Mutating a nanobody against a DUF6504 domain-containing protein

Our target is a DUF6504 domain-containing protein from Alicyclobacillus: MGGEEMTKLVYRLIQVEAGGIGEPREFQDGEVSHQIQTVIDHWIEMGEWWNGEGNKQLWRVWTHQGGLFDLECSADARWFIYRVWD

Our starting binder, and first lead, is a nanobody of 117 residues: QLQLVESGGGLVQAGGSMRLSCAASGSISGKNMGWHRQAPGKQRELVAAIAADITYYDDSVKGRFTISRDNTKNTVYLQMNSLKVEDTAVYYCARTRTDYSGEFTYWGQGTQVTVSS

In silico complex, binder last:
């Protein structure tokens, strides 16, 4: 992982507007809305199955303004900002 | 306040090459930087961006444009090859940050790129 100046682990709950295949298209962080320009990666990580957690989906996205985010969707369909490049 | 100054624009024939530079008044190491452009009558659009080693290129410029940076000189570059008339635009250097109060973009003044046939 790079230094703190390159990425920040955030884990903040957000609201996401998803498209037809579940891809995030826009997300709202508090009162701030981010429009997604492109999804550059999507992968699945194992949840804590021993604690009843299902798998998590991770989405790496560029926003229209040139921000880079990793967004996480938990098995219960809650969304989080996981990582931010700032 | 971070300041961004673009240079390197001008007139170039189609098929030619040009390198834009963006000098920043402070450190850009590890920060989201990008190039946007605005053609006459169009909205400003993201052309290329860089965060750490991760890059973005618009489909219209993939394979022709390369974004890079030199952290020791606090400078971001856009190398533009195989230029087309439709690349004619004002090109803006941008620094995009996200903090508690929102996603903010700092813009340079822009540099004109004109591609003639």
């Amino acid at each position: 992982m790079g230094g703190e100046e390159m990425t920040k682990l955030v884990y903040r709950l957000i609201q996401v507007e998803a498209g037809g295949i579940g891809e995030p298209r826009e997300f709202q962080d508090g009162e701030v809305s981010h429009q997604i320009q492109t999804v550059i990666d999507h992968w699945i990580e194992m949840g804590e199955w021993w604690n009843g957690e299902g798998n998590k989906q991770l989405w790496r996205v560029w926003t229209h303004q040139g921000g880079l985010f990793d967004l996480e969707c938990s098995a219960d369909a809650r969304w989080f900002i996981y990582r931010v490049w700032d | 306040q971070l300041q961004l100054v673009e240079s390197g624009g001008g007139l170039v024939q189609a098929g030619g090459s040009m390198r834009l530079s963006c000098a920043a008044s402070g450190s850009i190491s590890g920060k989201n930087m990008g190039w946007h452009r605005q053609a006459p009558g169009k909205q400003r659009e993201l052309v290329a961006a860089i965060a750490a080693d991760i890059t973005y290129y618009d489909d219209s410029v993939k394979g022709r444009f390369t974004i890079s940076r030199d952290n020791t000189k606090n400078t971001v570059y856009l190398q533009m090859n195989s230029l087309k008339v439709e690349d004619t635009a004002v090109y803006y250097c941008a620094r995009t940050r996200t903090d508690y109060s929102g996603e903010f973009t700092y813009w340079g003044q822009g540099t004109q790129v004109t591609v003639s046939s």

The site lies across the target's strands and neighbouring loops. The binder's CDR2 covers a hydrophobic patch of target Trp62, Leu68 and Trp85, CDR1 reaches the target backbone, and CDR3 stretches from target His34 past Phe69 and Val84 to the terminal Asp86. Numbering is sequential along each chain and follows no antibody scheme. Every structure and outcome here is computed, and none is measured.

We begin with aspartate in place of Tyr56 and leucine in place of Gly102. This mutant is predicted to be a far weaker binder than the current lead. In CDR2, Tyr56 hydrogen-bonds to target Gln37 and rests against Thr38 and Trp62, while Gly102 in CDR3 only grazes target Val32. The mutant cannot be placed reliably, and we cannot divide the blame.

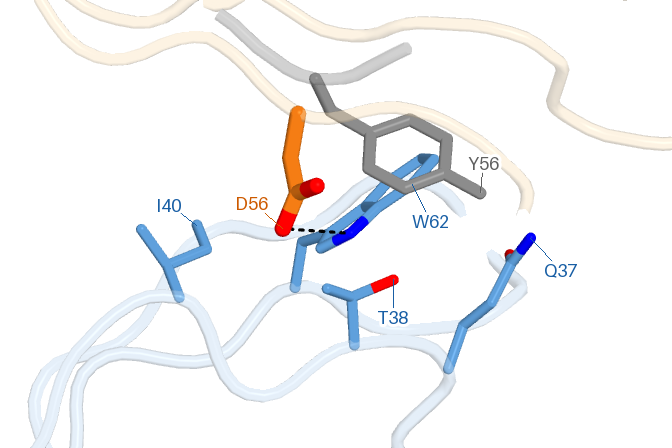
Aspartate in place of Tyr56, with the old side chain gray, the new one orange, and target Gln37, Thr38 and Trp62 blue. The close-ups each come from a single predicted structure, whose polar contacts are dashed; the text follows the consensus of the predictions, so the two can differ.

With leucine in place of Glu103, the binder is predicted to hold the target more tightly. This CDR3 glutamate hydrogen-bonds to target His34 and Thr63. Leucine gives up those bonds and lies against target His34, Gln65 and Phe69, while binder Asn32 loses touch with target Trp85. An uncharged residue may suit this partly hydrophobic spot better. This mutant becomes the current lead.

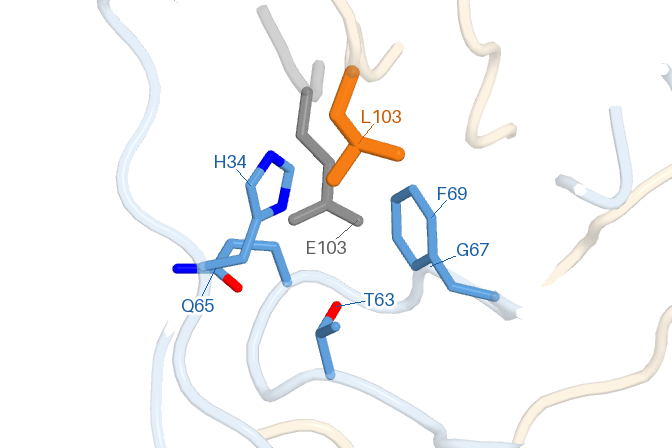
Leucine in place of Glu103, near target His34, Thr63, Gln65 and Phe69.

Next comes aspartate in place of Asn32, a far worse binder by prediction. The CDR1 asparagine hydrogen-bonds to the backbone of target Gly66, and the mutant has no dependable binding arrangement. Aspartate is similar in size but charged and unable to donate a hydrogen bond, so the amide probably matters.

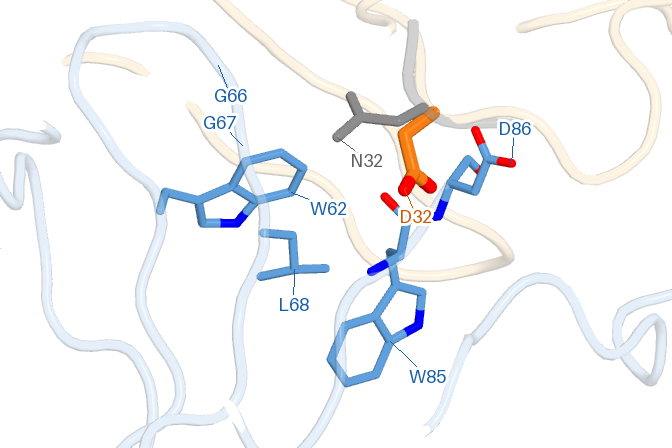
Aspartate in place of Asn32, laid onto the earlier design's pose, near target Gly66, Trp85 and Asp86.

When it comes to isoleucine in place of Lys31 and asparagine in place of Arg97, predicted binding gets much worse. Lys31 in CDR1 brushes target Asp86, and Arg97 in CDR3 forms a salt bridge with it. Removing positive charge around that acid is a plausible cause, though the mutant's position is too uncertain to tell.

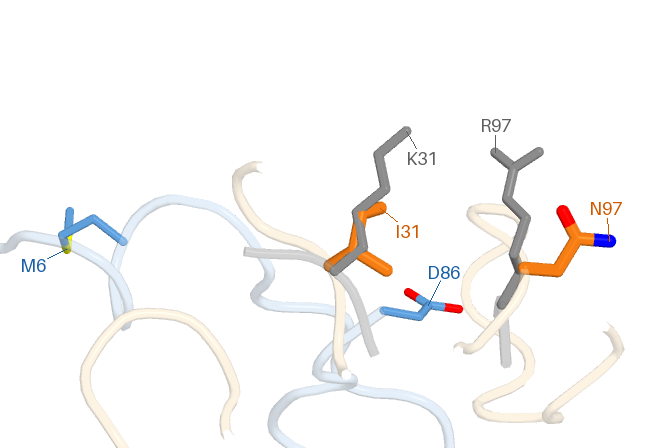
Isoleucine in place of Lys31 and asparagine in place of Arg97, near target Met6 and Asp86.

The complex with glycine in place of Ala49 is modelled as less tight than the current lead's. The methyl group of this CDR2 alanine sits against target Trp62, which glycine hardly reaches. That small hydrophobic contact seems to count, even though binder Ile54 now meets target Arg60.

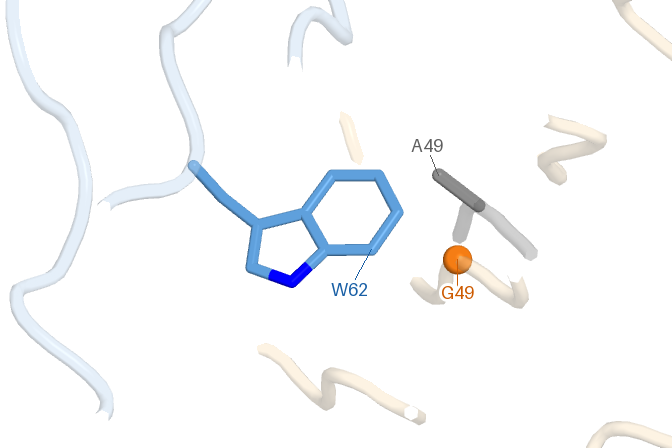
Glycine in place of Ala49, beside target Trp62.

As far as predicted binding goes, alanine in place of Lys31 with arginine in place of Thr98 is detrimental. Position 31 still only skims target Asp86. In CDR3, Thr98 touches target Val84, whereas arginine meets Asp86 and brings its charge close to the target's positive Lys8 and Arg12. Binder Arg95 also loses its salt bridge to Asp86, so both repulsion and lost attraction may contribute.

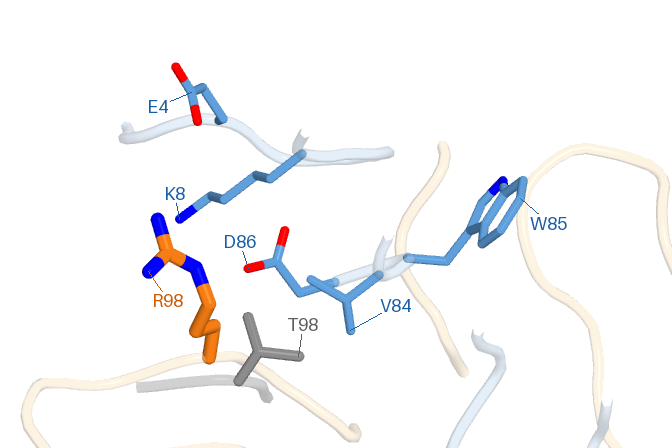
Arginine in place of Thr98, near target Lys8, Val84 and Asp86.

The mutant with tyrosine in place of Asp53 and lysine in place of Arg95 is computed to be a much weaker binder. Position 53 in CDR2 has no lasting target contact either way, and lysine keeps the CDR3 salt bridge to target Asp86, so direct contacts explain little. Binder Ala51 and Ile54 do lose target Trp85 and Leu68 respectively, suggesting a shift in CDR2.

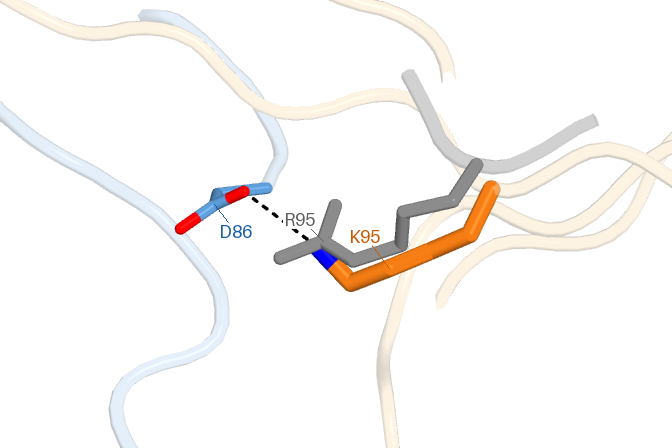
Lysine in place of Arg95, beside target Asp86.

Once we put arginine in place of Ala51 and asparagine in place of Asp58, the binder is expected to hold far more loosely. Within CDR2, Ala51 sits against target Trp85, and Asp58 just reaches target Gln37. No convincing complex emerges, but a long, charged arginine may fit poorly on that hydrophobic patch.

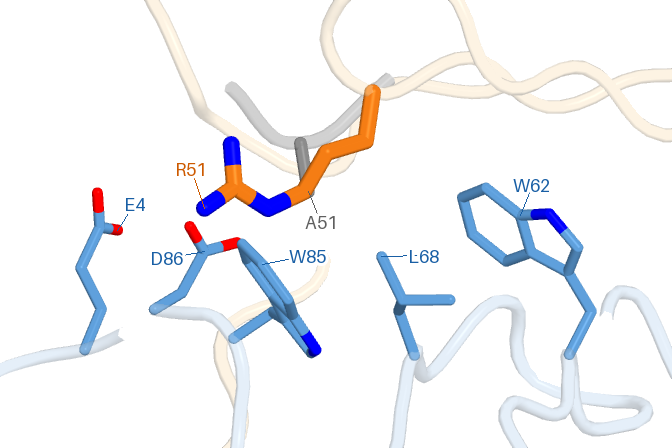
Arginine in place of Ala51, near target Trp62, Leu68 and Trp85.

Now take valine in place of Lys31 alone: the prediction is a far worse binder. Both residues merely brush target Asp86, and binder Thr96 even gains a hydrogen bond to the backbone of target Gln65. The contacts do not explain the drop, though losing a positive charge near Asp86 might.

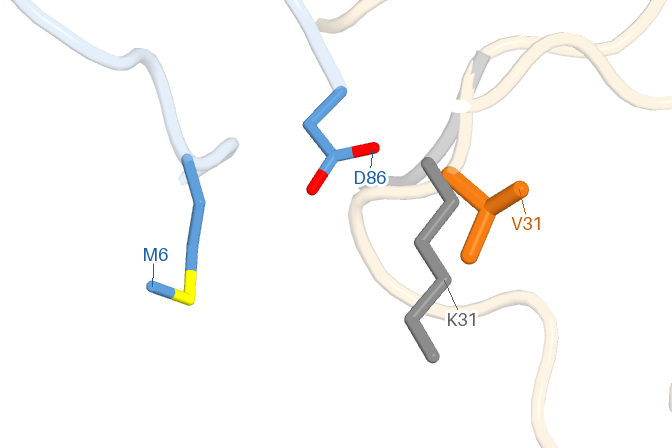
Valine in place of Lys31, near target Met6 and Asp86.

With methionine in place of Ser29 and tyrosine in place of Asp53, modelled binding gets worse. Position 29 in CDR1 loses a faint contact with target Met6, and position 53 again holds nothing steadily. Binder Ala51 leaves target Trp85, as in the earlier Tyr53 mutant, which hints at an indirect effect of the tyrosine.

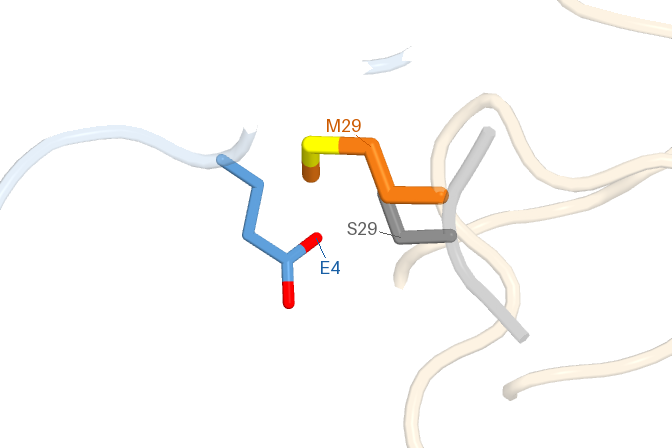
Methionine in place of Ser29, with target Glu4.

The complex with tyrosine in place of Thr98 and glycine in place of Leu103 is predicted to be tighter than the current lead's. Where threonine touches only target Val84, tyrosine also covers Val10, Phe69 and Ile81, hydrogen-bonds to Asp29, and makes backbone hydrogen bonds with Lys8 and Asp86. Glycine surrenders leucine's packing, while binder Asn32 regains its bond to the backbone of target Trp85. A ring with a polar tip plausibly suits this hydrophobic pocket and its charged rim, although the mutations are not separated. We carry both forward.

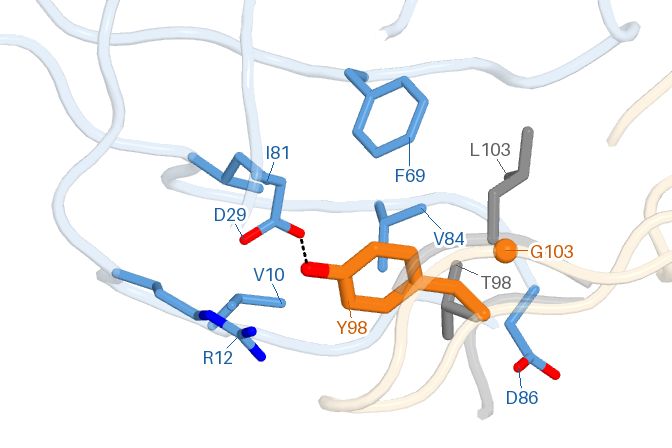
Tyrosine in place of Thr98 and glycine in place of Leu103, with target Val10, Asp29, Phe69, Ile81 and Val84.

For computed binding, lysine in place of Tyr56 with glycine in place of Ser101 is strongly detrimental. Lysine keeps tyrosine's packing partners but moves its hydrogen bond from target Gln37 to Thr38, leaving Gln37 to binder Asp58. In CDR3, position 101 loses a slight contact with target Val32, and Arg97 loses its salt bridge to target Asp86. That broken bridge, or a charge beside target Trp62, could be responsible.

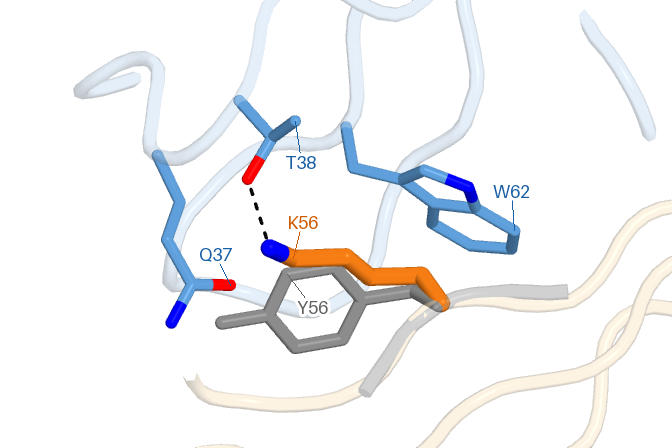
Lysine in place of Tyr56, near target Gln37, Thr38 and Trp62.

The mutant with leucine in place of Tyr98 and proline in place of Tyr100 is predicted to be a weaker binder. Leucine still reaches target Phe69 and Val84 and adds Gly67, but misses Val10, Ile81 and Asp29. Proline, also in CDR3, keeps the backbone bond to target Arg12 and touches Lys8. A less well filled pocket at position 98 seems the likelier cause.

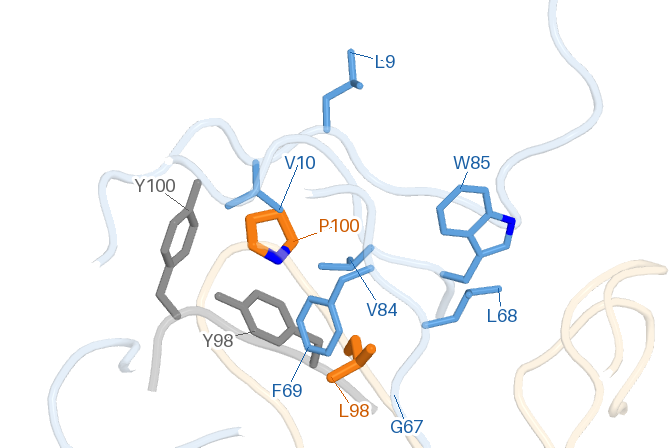
Leucine in place of Tyr98 and proline in place of Tyr100, with target Val10, Gly67, Phe69 and Val84.

With tryptophan in place of Ile54, the binder is expected to attach far more loosely. This CDR2 isoleucine nestles among target Trp62, Leu68 and Trp85, and the mutant finds no reliable fit. Both side chains are hydrophobic, so the trouble is probably size or shape.

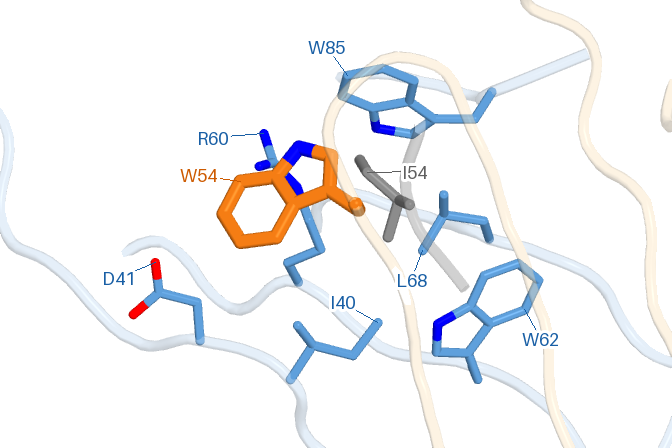
Tryptophan in place of Ile54, near target Arg60, Trp62, Leu68 and Trp85.

Next comes arginine in place of Lys31 with tyrosine in place of Phe104, a better binder by prediction. In the current lead Lys31 lies against target Met6, whereas arginine lies against Asp86. Position 104 in CDR3 makes no lasting contact either way. A positive group reaching the acidic terminus may be what helps, but we cannot credit it alone. Both mutations join the current lead.

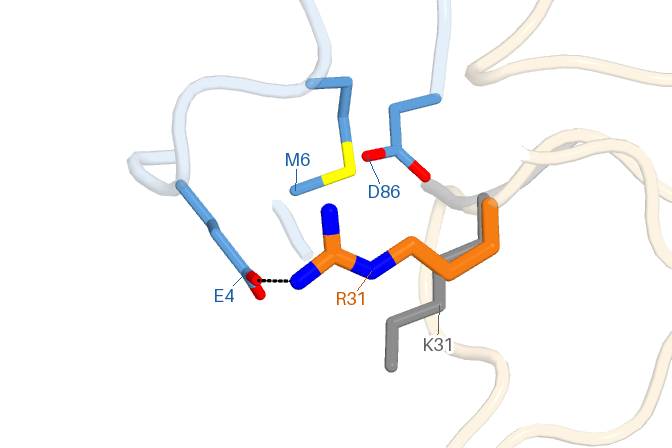
Arginine in place of Lys31, near target Glu4, Met6 and Asp86.

When it comes to threonine in place of Tyr56, predicted binding stays about where it was. Threonine loses target Thr38 but keeps the hydrogen bond to Gln37 and the contact with Trp62, and binder Arg31 gains a bond to the backbone of target Glu5. The ring appears dispensable if an uncharged residue keeps those partners. The current lead retains tyrosine.

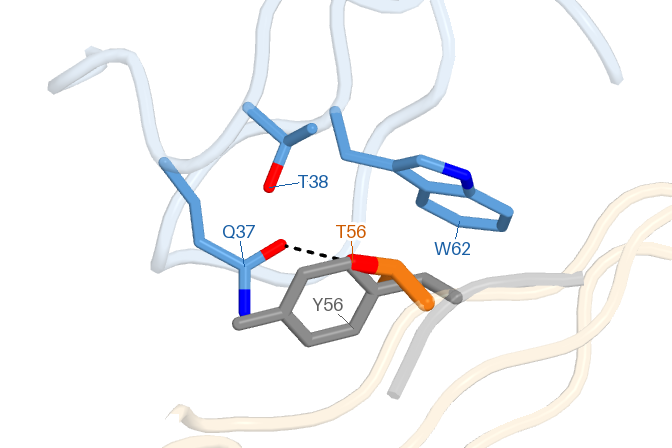
Threonine in place of Tyr56, near target Gln37, Thr38 and Trp62.

The complex with phenylalanine in place of Thr96 and alanine in place of Tyr98 is modelled as less tight. In CDR3, phenylalanine extends threonine's contact with target Gly66 to Gly67 and Phe69. Alanine keeps target Val84 but loses the rest of the pocket and the hydrogen bonds to Arg12 and Asp29. The new ring apparently cannot make up for the old one.

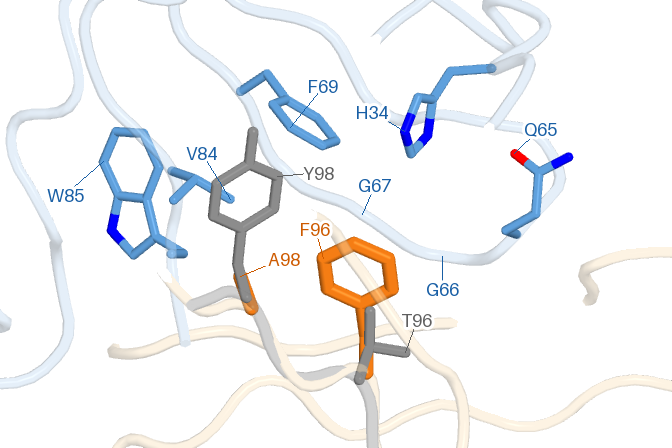
Phenylalanine in place of Thr96 and alanine in place of Tyr98, with target Gly66, Gly67, Phe69 and Val84.

As for predicted binding, aspartate in place of Thr96 with phenylalanine in place of Tyr98 is very harmful. Aspartate stays against target Gly66. Phenylalanine keeps target Phe69 but leaves Val10, Ile81 and Val84 for His34, Gln65 and Gly67, and binder Asn32 loses its bond to target Trp85. Tyrosine's hydroxyl may hold the ring in its pocket, though the new charge could also hurt.

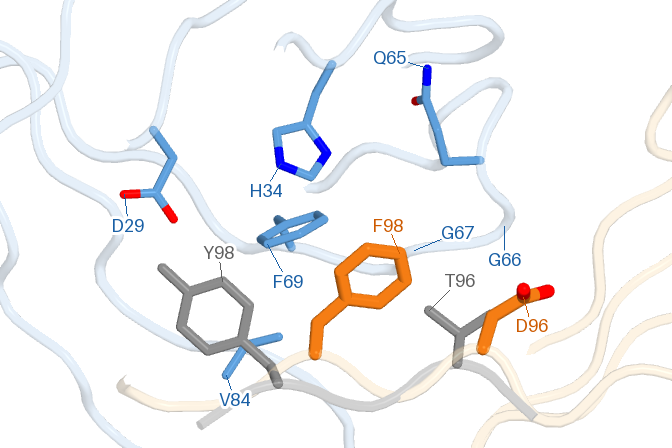
Aspartate in place of Thr96 and phenylalanine in place of Tyr98, with target Asp29, His34, Gln65, Gly66 and Phe69.

The mutant with serine in place of Asn32 and alanine in place of Tyr98 is computed to be a far weaker binder. Asn32 bonds to the backbone of target Gly66 and Trp85, and Tyr98 fills the pocket around target Phe69. We have no trustworthy placement for the mutant, but shortening both side chains probably weakens both anchors.

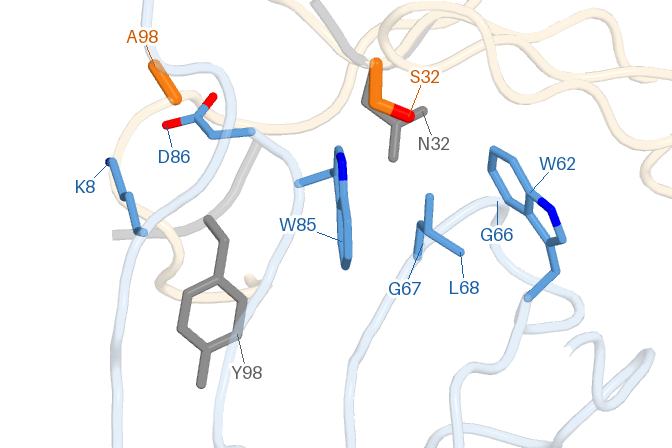
Serine in place of Asn32 and alanine in place of Tyr98, laid onto the earlier design's pose, with target Lys8, Gly66 and Trp85.

The best design therefore carries Arg31, Tyr98, Gly103 and Tyr104, and is predicted to bind far better than the start, with a confidently modelled interface. Its sequence is: QLQLVESGGGLVQAGGSMRLSCAASGSISGRNMGWHRQAPGKQRELVAAIAADITYYDDSVKGRFTISRDNTKNTVYLQMNSLKVEDTAVYYCARTRYDYSGGYTYWGQGTQVTVSS

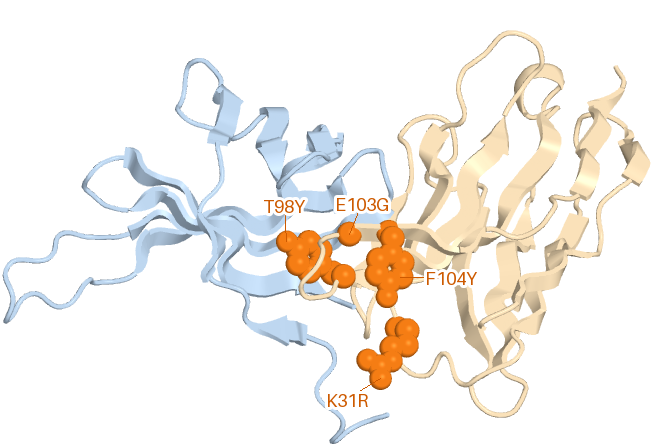
The whole final complex, with the target pale blue, the binder pale orange, and side chains that differ from the start as orange spheres.

So what does this target want from a binder? The predictions favor tyrosine at binder position 98, with its ring among target Val10, Phe69, Ile81 and Val84 and its hydroxyl toward Arg12 and Asp29. They favor asparagine at 32 for the target backbone, and arginines at 31, 95 and 97 around target Asp86. Over the patch of target Trp62, Leu68 and Trp85, they favor alanines at 49 and 51 and isoleucine at 54. Position 56 does well with tyrosine or threonine bonding to target Gln37, and position 103 with an uncharged residue.

The single mutants argue against valine at 31, an acid at 32, glycine at 49 and tryptophan at 54. The paired mutants argue, less directly, against charge at 51, 56, 96 and 98, against tyrosine at 53, and against trimming either the ring or the hydroxyl from Tyr98.